Designing a minibinder for a cytochrome c domain

The target is a cytochrome c domain-containing protein from Sphingomonadales, and the sequence used here may be just one domain of it.

Target sequence: MGNLNQMQVTRGLSFVEAQCSGCHSVRPGIEPPNPQAPSFVAVANDMEFNQSTLRAFFRDGHETPDAMSIKLDEDEAEIAAAYIMSLRSPR

The binder is an 89-residue minibinder with three helices.

Starting design: SMPGLRATIILALVELREYIKYVQRKGLRGAALDEAVGIIKRKLDSIKKHLDRYARLATTEDQRSDVKRFRRKYERLERAYEELKALQP

In silico complex, binder last:
Amino acid sequence: MGNLNQMQVTRGLSFVEAQCSGCHSVRPGIEPPNPQAPSFVAVANDMEFNQSTLRAFFRDGHETPDAMSIKLDEDEAEIAAAYIMSLRSPR
Amino acid sequence: SMPGLRATIILALVELREYIKYVQRKGLRGAALDEAVGIIKRKLDSIKKHLDRYARLATTEDQRSDVKRFRRKYERLERAYEELKALQP
Repeated sequence: MGNLNQMQVTRGLSFVEAQCSGCHSVRPGIEPPNPQAPSFVAVANDMEFNQSTLRAFFRDGHETPDAMSIKLDEDEAEIAAAYIMSLRSPR
Repeated sequence: SMPGLRATIILALVELREYIKYVQRKGLRGAALDEAVGIIKRKLDSIKKHLDRYARLATTEDQRSDVKRFRRKYERLERAYEELKALQP
């Protein structure tokens, strides 16, 4: 789990920087380019989220009005969620 | 699906919370504040529609607990919206 999860986190960072950083802040300390797009640090630190919640959004969350339509495949959703959850502060 | 709708509501609540914090932190005034207030109102209305739908479809105790918790979060955002609205002339 630990080593495999870290590989997913590393792949996830590369993926979200390429696909999401145009609007979101994908790393700590970076202002979002779009102020309406929440930073991934803020998402990670909201306790309503977990790996499953994020996967559900990336796969099925297209019911969000006016939001950018994002359809991630199973692997993309997994690694993006893993990276985002890695930003959660301990405790 | 119910998990998708749930995730949509959770993300929309976080999105709006963070946007309101941004508006407050920047101290937007005048036309910029007017625009932000409009954006916030539309996002609140959208969250309400999704939340009301989730509440109608809820069948499990966990889902009903979600509804209570999400409504409290929604109400907090609505109060913040009213405070920003009060700053308009």

The target's site combines helices and loops. It includes hydrophobic residues such as Val43, Phe49 and Phe57, a loop bearing Pro35, Gln36 and Pro38, and the acidic Asp46, Glu48, Asp60 and Glu63.

All structures and changes in binding described here come from computation, not measurement. Each round mutates the working design, the best so far, and is compared with it. Mutated positions always belong to the binder.

Round 1. What happens with Tyr22 to His in helix 1 and Ser46 to Thr in helix 2? Result: The pair is predicted to improve binding, and both mutations enter the working design. His22 rests against the target's Pro35, as the tyrosine did. Ser46 only grazed the target's Pro65, while threonine, with its extra methyl group, packs against it. That closer fit may help, but neither mutation is tested alone.

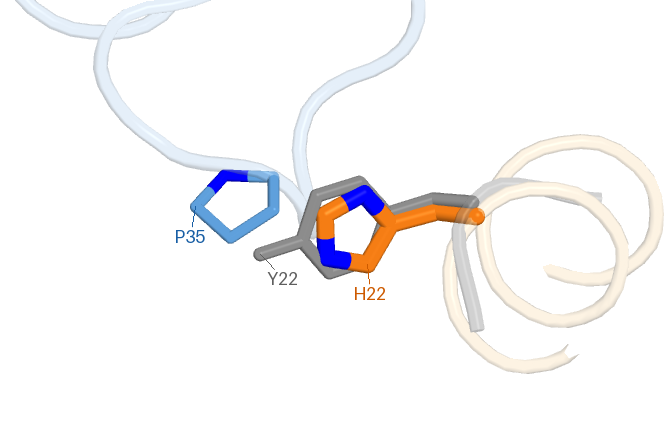
Tyr22 to His near the target's Pro35, with the old side chain in gray, the new one in orange and target residues in blue. Only one of the repeated predictions is pictured each time, with dashes for its possible hydrogen bonds; the text counts only contacts that most of the models share.

Round 2. How does Lys73 to Arg, in helix 3, fare? Result: It is predicted to weaken binding sharply and is dropped. Lys73 forms a salt bridge with the target's Glu48, whereas arginine pairs with the target's Asp46. Contacts shift along helix 1, and the binder's Asp66 ends up near the like-charged Glu48. Keeping the positive charge is apparently not enough if it finds a different partner.

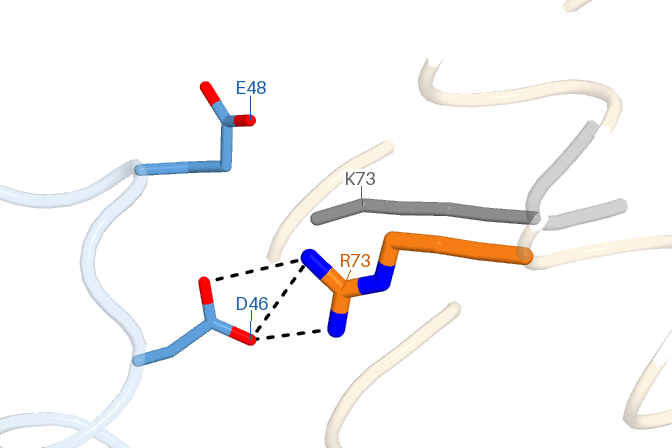
Lys73 to Arg, with the target's Asp46 and Glu48.

Round 3. What about Tyr19 to Gln in helix 1, together with Arg69 to Gly in helix 3? Result: This variant is a far poorer predicted binder and is set aside. Tyr19 lay against the target's Pro35 and Gln36, and Arg69 made a salt bridge with its Glu48. The variant cannot be placed reliably on the target. Losing the ring, losing the charge or loosening a helix with glycine could each contribute.

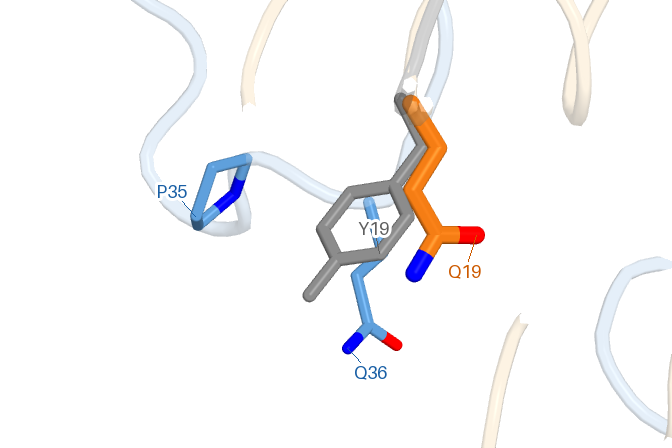
Tyr19 to Gln, beside the target's Pro35 and Gln36.

Round 4. What does Phe70 to Tyr do in helix 3? Result: The mutation is predicted to impair binding severely, so Phe70 stays. Phenylalanine only brushes the target's Glu48. Tyrosine packs against it and adds a hydrogen bond, but the binder's Lys73 loses its salt bridge to that same glutamate. The new bond seems a poor trade for the charge pair.

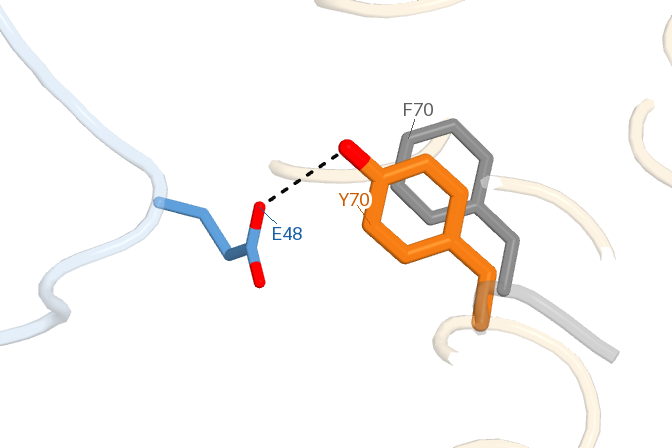
Phe70 to Tyr, with the target's Glu48.

Round 5. How do Ser1 to Arg at the N-terminus and Ala7 to Leu in helix 1 perform? Result: Together they are predicted to diminish binding, and neither is kept. Ser1 lightly touched the target's Asp60 and His62, while arginine finds no lasting partner. Ala7 nestled against the target's Thr53, Ala56 and Phe57, but leucine reaches only Thr53, and the binder's Leu11 loses the target's Phe49. Leucine may prop the helix away from the surface, though its effect is not isolated.

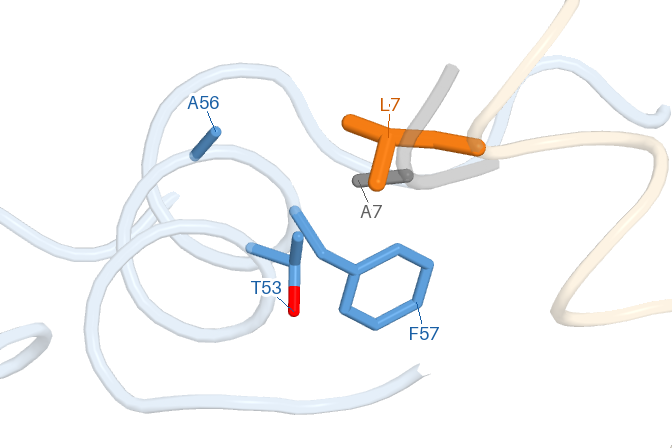
Ala7 to Leu, facing the target's Thr53, Ala56 and Phe57.

Round 6. Does Arg42 to Gln, in helix 2, make a difference? Result: It gives a poorer predicted binder, so Arg42 remains. Arginine makes only glancing contact with the target's Asp66, and glutamine makes no consistent contact. So small a change explains little, although a positive charge may be useful near this acidic surface.

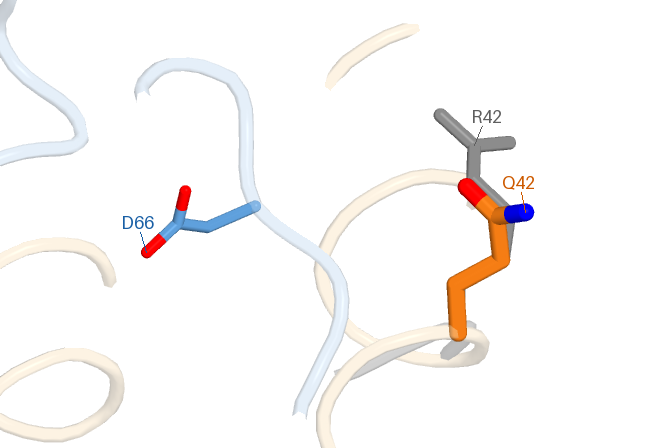
Arg42 to Gln, near the target's Asp66.

Round 7. What comes of Ala7 to Gly in helix 1? Result: This is predicted to weaken binding greatly and is discarded. Alanine's methyl group fits against the target's Thr53, Ala56 and Phe57, whereas glycine merely skims Phe57. A salt bridge gained between the binder's Arg25 and the target's Glu31 does not compensate. Glycine probably leaves a gap and makes the helix less stable.

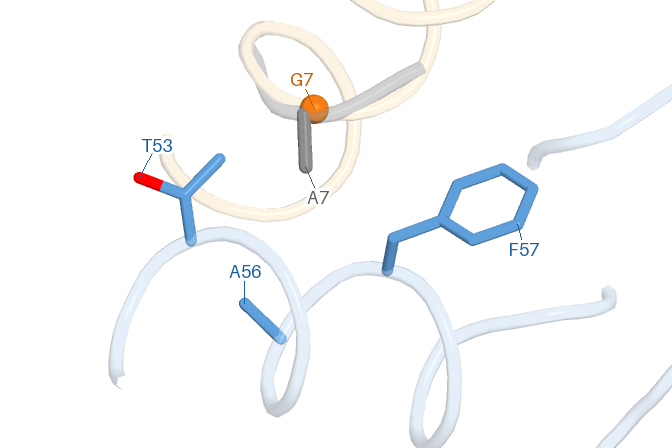
Ala7 to Gly, with the target's Thr53, Ala56 and Phe57.

Round 8. What follows from Ala12 to Asn and Glu15 to Ala, both in helix 1? Result: The combination is predicted to boost binding and becomes the working design. Asn12 just reaches the target's Thr64, where alanine had no stable contact. Ala15 packs against the target's Pro38, as glutamate did. The binder's Ser1 gains a backbone hydrogen bond to the target's Asp60, while the binder's Glu18 leaves Pro38. Removing a negative charge beside a nonpolar proline may help, but the credit cannot be divided.

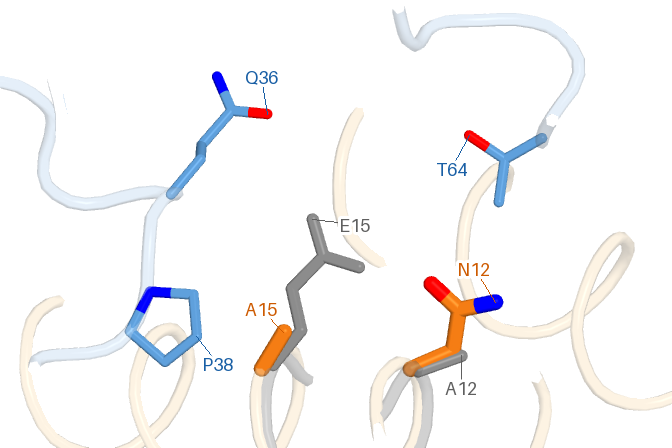
Glu15 to Ala and Ala12 to Asn, with the target's Gln36, Pro38 and Thr64.

Round 9. How about Ala15 to Val in helix 1, with Arg53 to Gln in helix 2? Result: The pair is predicted to impair binding and is not retained. Valine still meets the target's Pro38, and the binder's Glu18 returns to it. However, Arg53's hydrogen bond to the target's His62 fades to a light touch with glutamine, and Ser1 loses its bond to the target's Asp60. Those lost bonds may account for the decline.

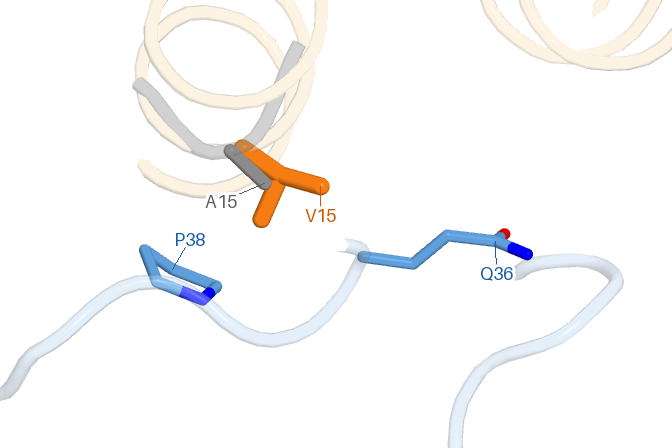
Ala15 to Val, beside the target's Gln36 and Pro38.

Round 10. What is the effect of Leu11 to Glu in helix 1? Result: It is predicted to diminish binding drastically and is rejected. Leucine packs against the target's Phe49 and Phe57, and with glutamate no convincing bound arrangement emerges. Burying a charge against these aromatic rings would mean stripping away its water with little in return.

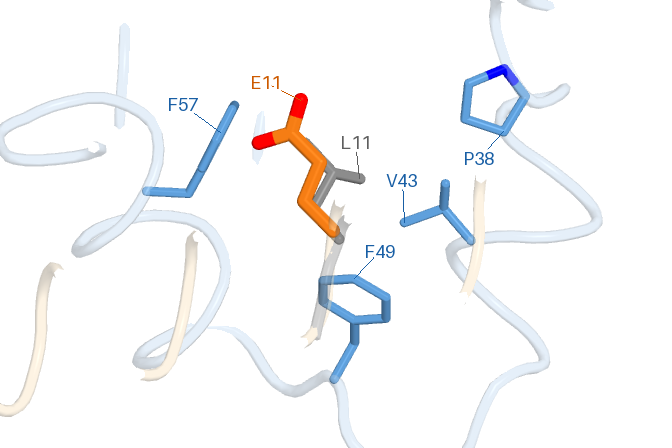
Leu11 to Glu, overlaid on the earlier design's pose, with the target's Pro38, Val43, Phe49 and Phe57.

Round 11. What do Gly4 to Leu and Tyr19 to Val do in helix 1? Result: They make a much poorer predicted binder, and the working design stands. Gly4 sat lightly against the target's Ala56, Asp60, Gly61 and His62, and Tyr19 covered its Pro35 and Gln36. The modelled placement of the variant is too uncertain to read contacts from. Crowding at position 4 and lost packing at position 19 are both plausible causes.

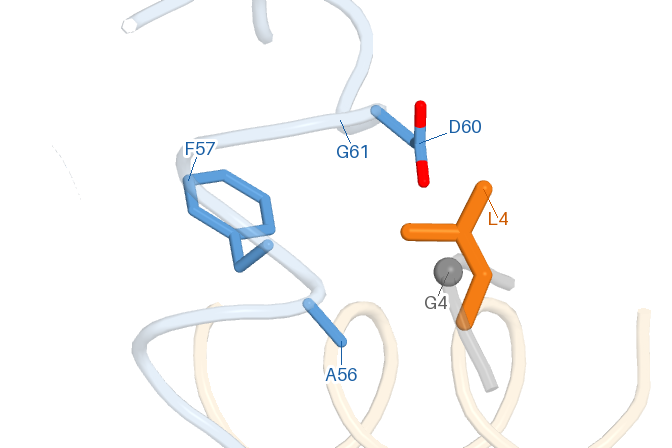
Gly4 to Leu, near the target's Ala56, Phe57, Asp60 and Gly61.

Round 12. Where does Arg69 to Met, in helix 3, lead? Result: This mutation is predicted to weaken binding considerably, so Arg69 stays. Methionine still lies against the target's Glu48 but cannot form arginine's salt bridge, and the binder's Lys73 stops packing there too. This suggests that the charge matters, in line with the glycine variant of round 3.

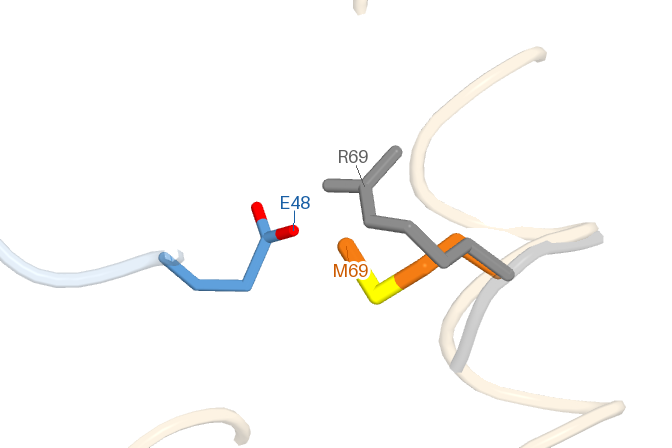
Arg69 to Met, with the target's Glu48.

Round 13. What happens with Leu11 to Trp in helix 1? Result: Tryptophan is predicted to strengthen binding and joins the working design. It keeps leucine's contacts with the target's Phe49 and Phe57 and extends to its His24, Pro38 and Val43. The broad ring appears to fill a largely hydrophobic pocket that leucine only partly occupied, which also fits the glutamate result.

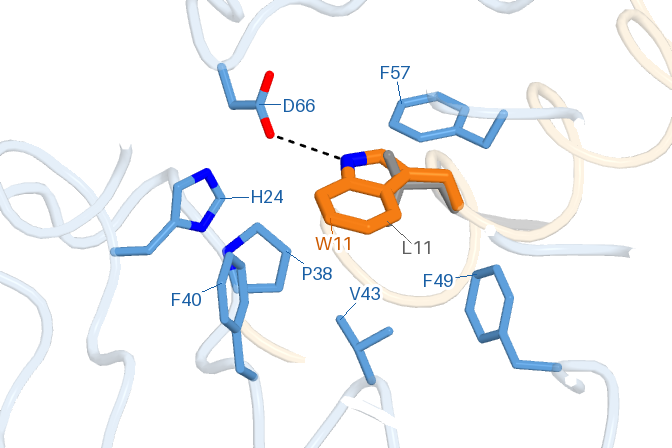
Leu11 to Trp, among the target's His24, Pro38, Phe40, Val43, Phe49, Phe57 and Asp66.

Round 14. How do Gly4 to His in helix 1 and Thr46 to Asn in helix 2 fare? Result: The variant is a poorer predicted binder and is left behind. Where glycine made only faint contact, histidine packs against the target's Phe57, Asp60 and Glu63 and hydrogen bonds to its Gly61 backbone. Asn46 grazes the target's Thr64, while Thr46 had by now no persistent contact. But the binder's Ala7 loses the target's Thr53 and Ala56, Ser1 loses its bond to Asp60, and the binder's Asp66 approaches the target's Glu48. The added contacts may come at the cost of the helix's fit.

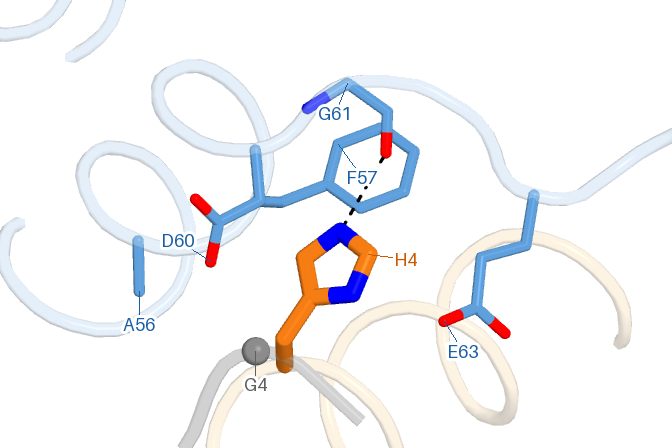
Gly4 to His, with the target's Ala56, Phe57, Asp60, Gly61 and Glu63.

Round 15. What about Ala7 to Val and Ala15 to Met, both in helix 1? Result: They are predicted to impair binding heavily, and both alanines stay. Val7 keeps the target's Thr53 and Phe57 but loses Ala56, while Met15 still packs against its Pro38. The binder's Ser1, Val14 and Lys73 also lose contacts. The extra bulk may displace the helix, though either mutation could be responsible.

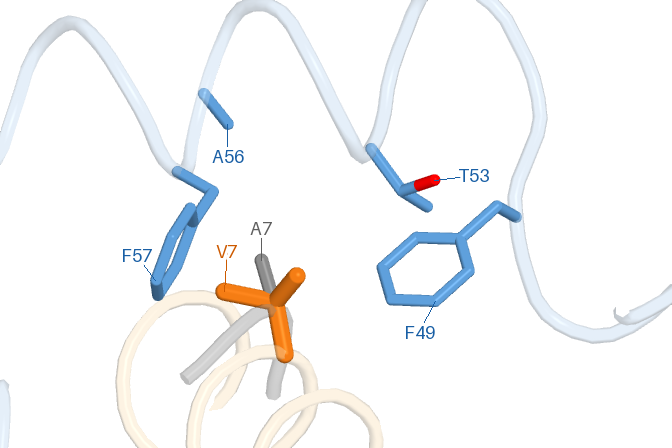
Ala7 to Val, facing the target's Phe49, Thr53, Ala56 and Phe57.

Round 16. What comes of Arg6 to Lys and Tyr19 to Ile in helix 1? Result: The pair is predicted to diminish binding and is not adopted. Lysine does not maintain Arg6's salt bridge with the target's Glu48. Isoleucine keeps tyrosine's contact with the target's Gln36 but misses Pro35, and the binder's Lys43 lets go of Gln36. Both replacements are shorter and may lack the necessary reach.

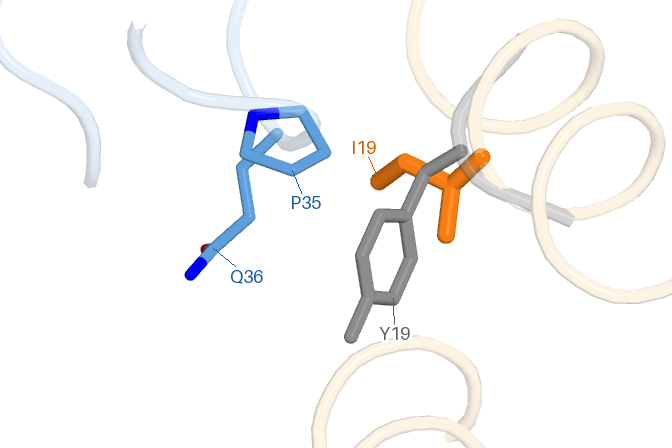
Tyr19 to Ile, beside the target's Pro35 and Gln36.

The best design overall is the one from round 13, carrying Leu11 to Trp, Ala12 to Asn, Glu15 to Ala, Tyr22 to His and Ser46 to Thr. It is a far better predicted binder than the starting design, and its interface is modelled with confidence.

Final design: SMPGLRATIIWNLVALREYIKHVQRKGLRGAALDEAVGIIKRKLDTIKKHLDRYARLATTEDQRSDVKRFRRKYERLERAYEELKALQP

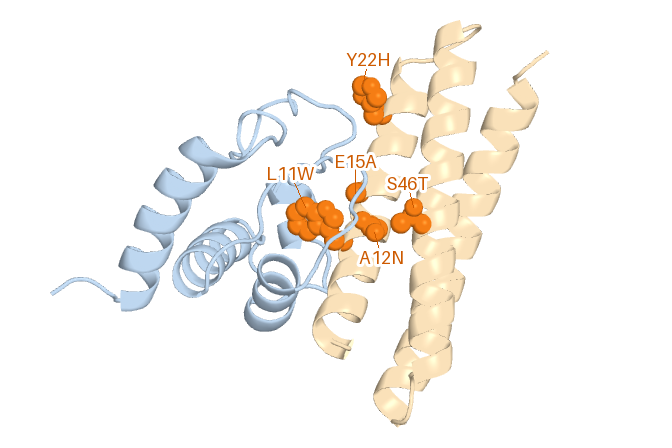
The final complex, with the target in pale blue, the binder in pale orange and side chains that differ from the start as orange spheres.

So what does this target want? The predictions favor a helix that lays a large aromatic side chain, Trp11, into the pocket around the target's Val43, Phe49 and Phe57, flanked by the binder's hydrophobic Ile10 and Val14. They favor alanine at position 7, and more tentatively Gly4 and Ala15, where bulkier residues are tried only alongside other mutations. The binder's Tyr19 and His22 supply rings against the target's Pro35, although their individual worth is not isolated.

Around this core, the predictions favor positive charges: the binder's Arg6, Arg69 and Lys73 pair with the target's Glu48, and Arg17 with its Asp46. They disfavor a negative charge at position 11, glycine at position 7, a neutral residue at position 69, and even conservative swaps at positions 70 and 73 that pull the Glu48 salt bridges apart.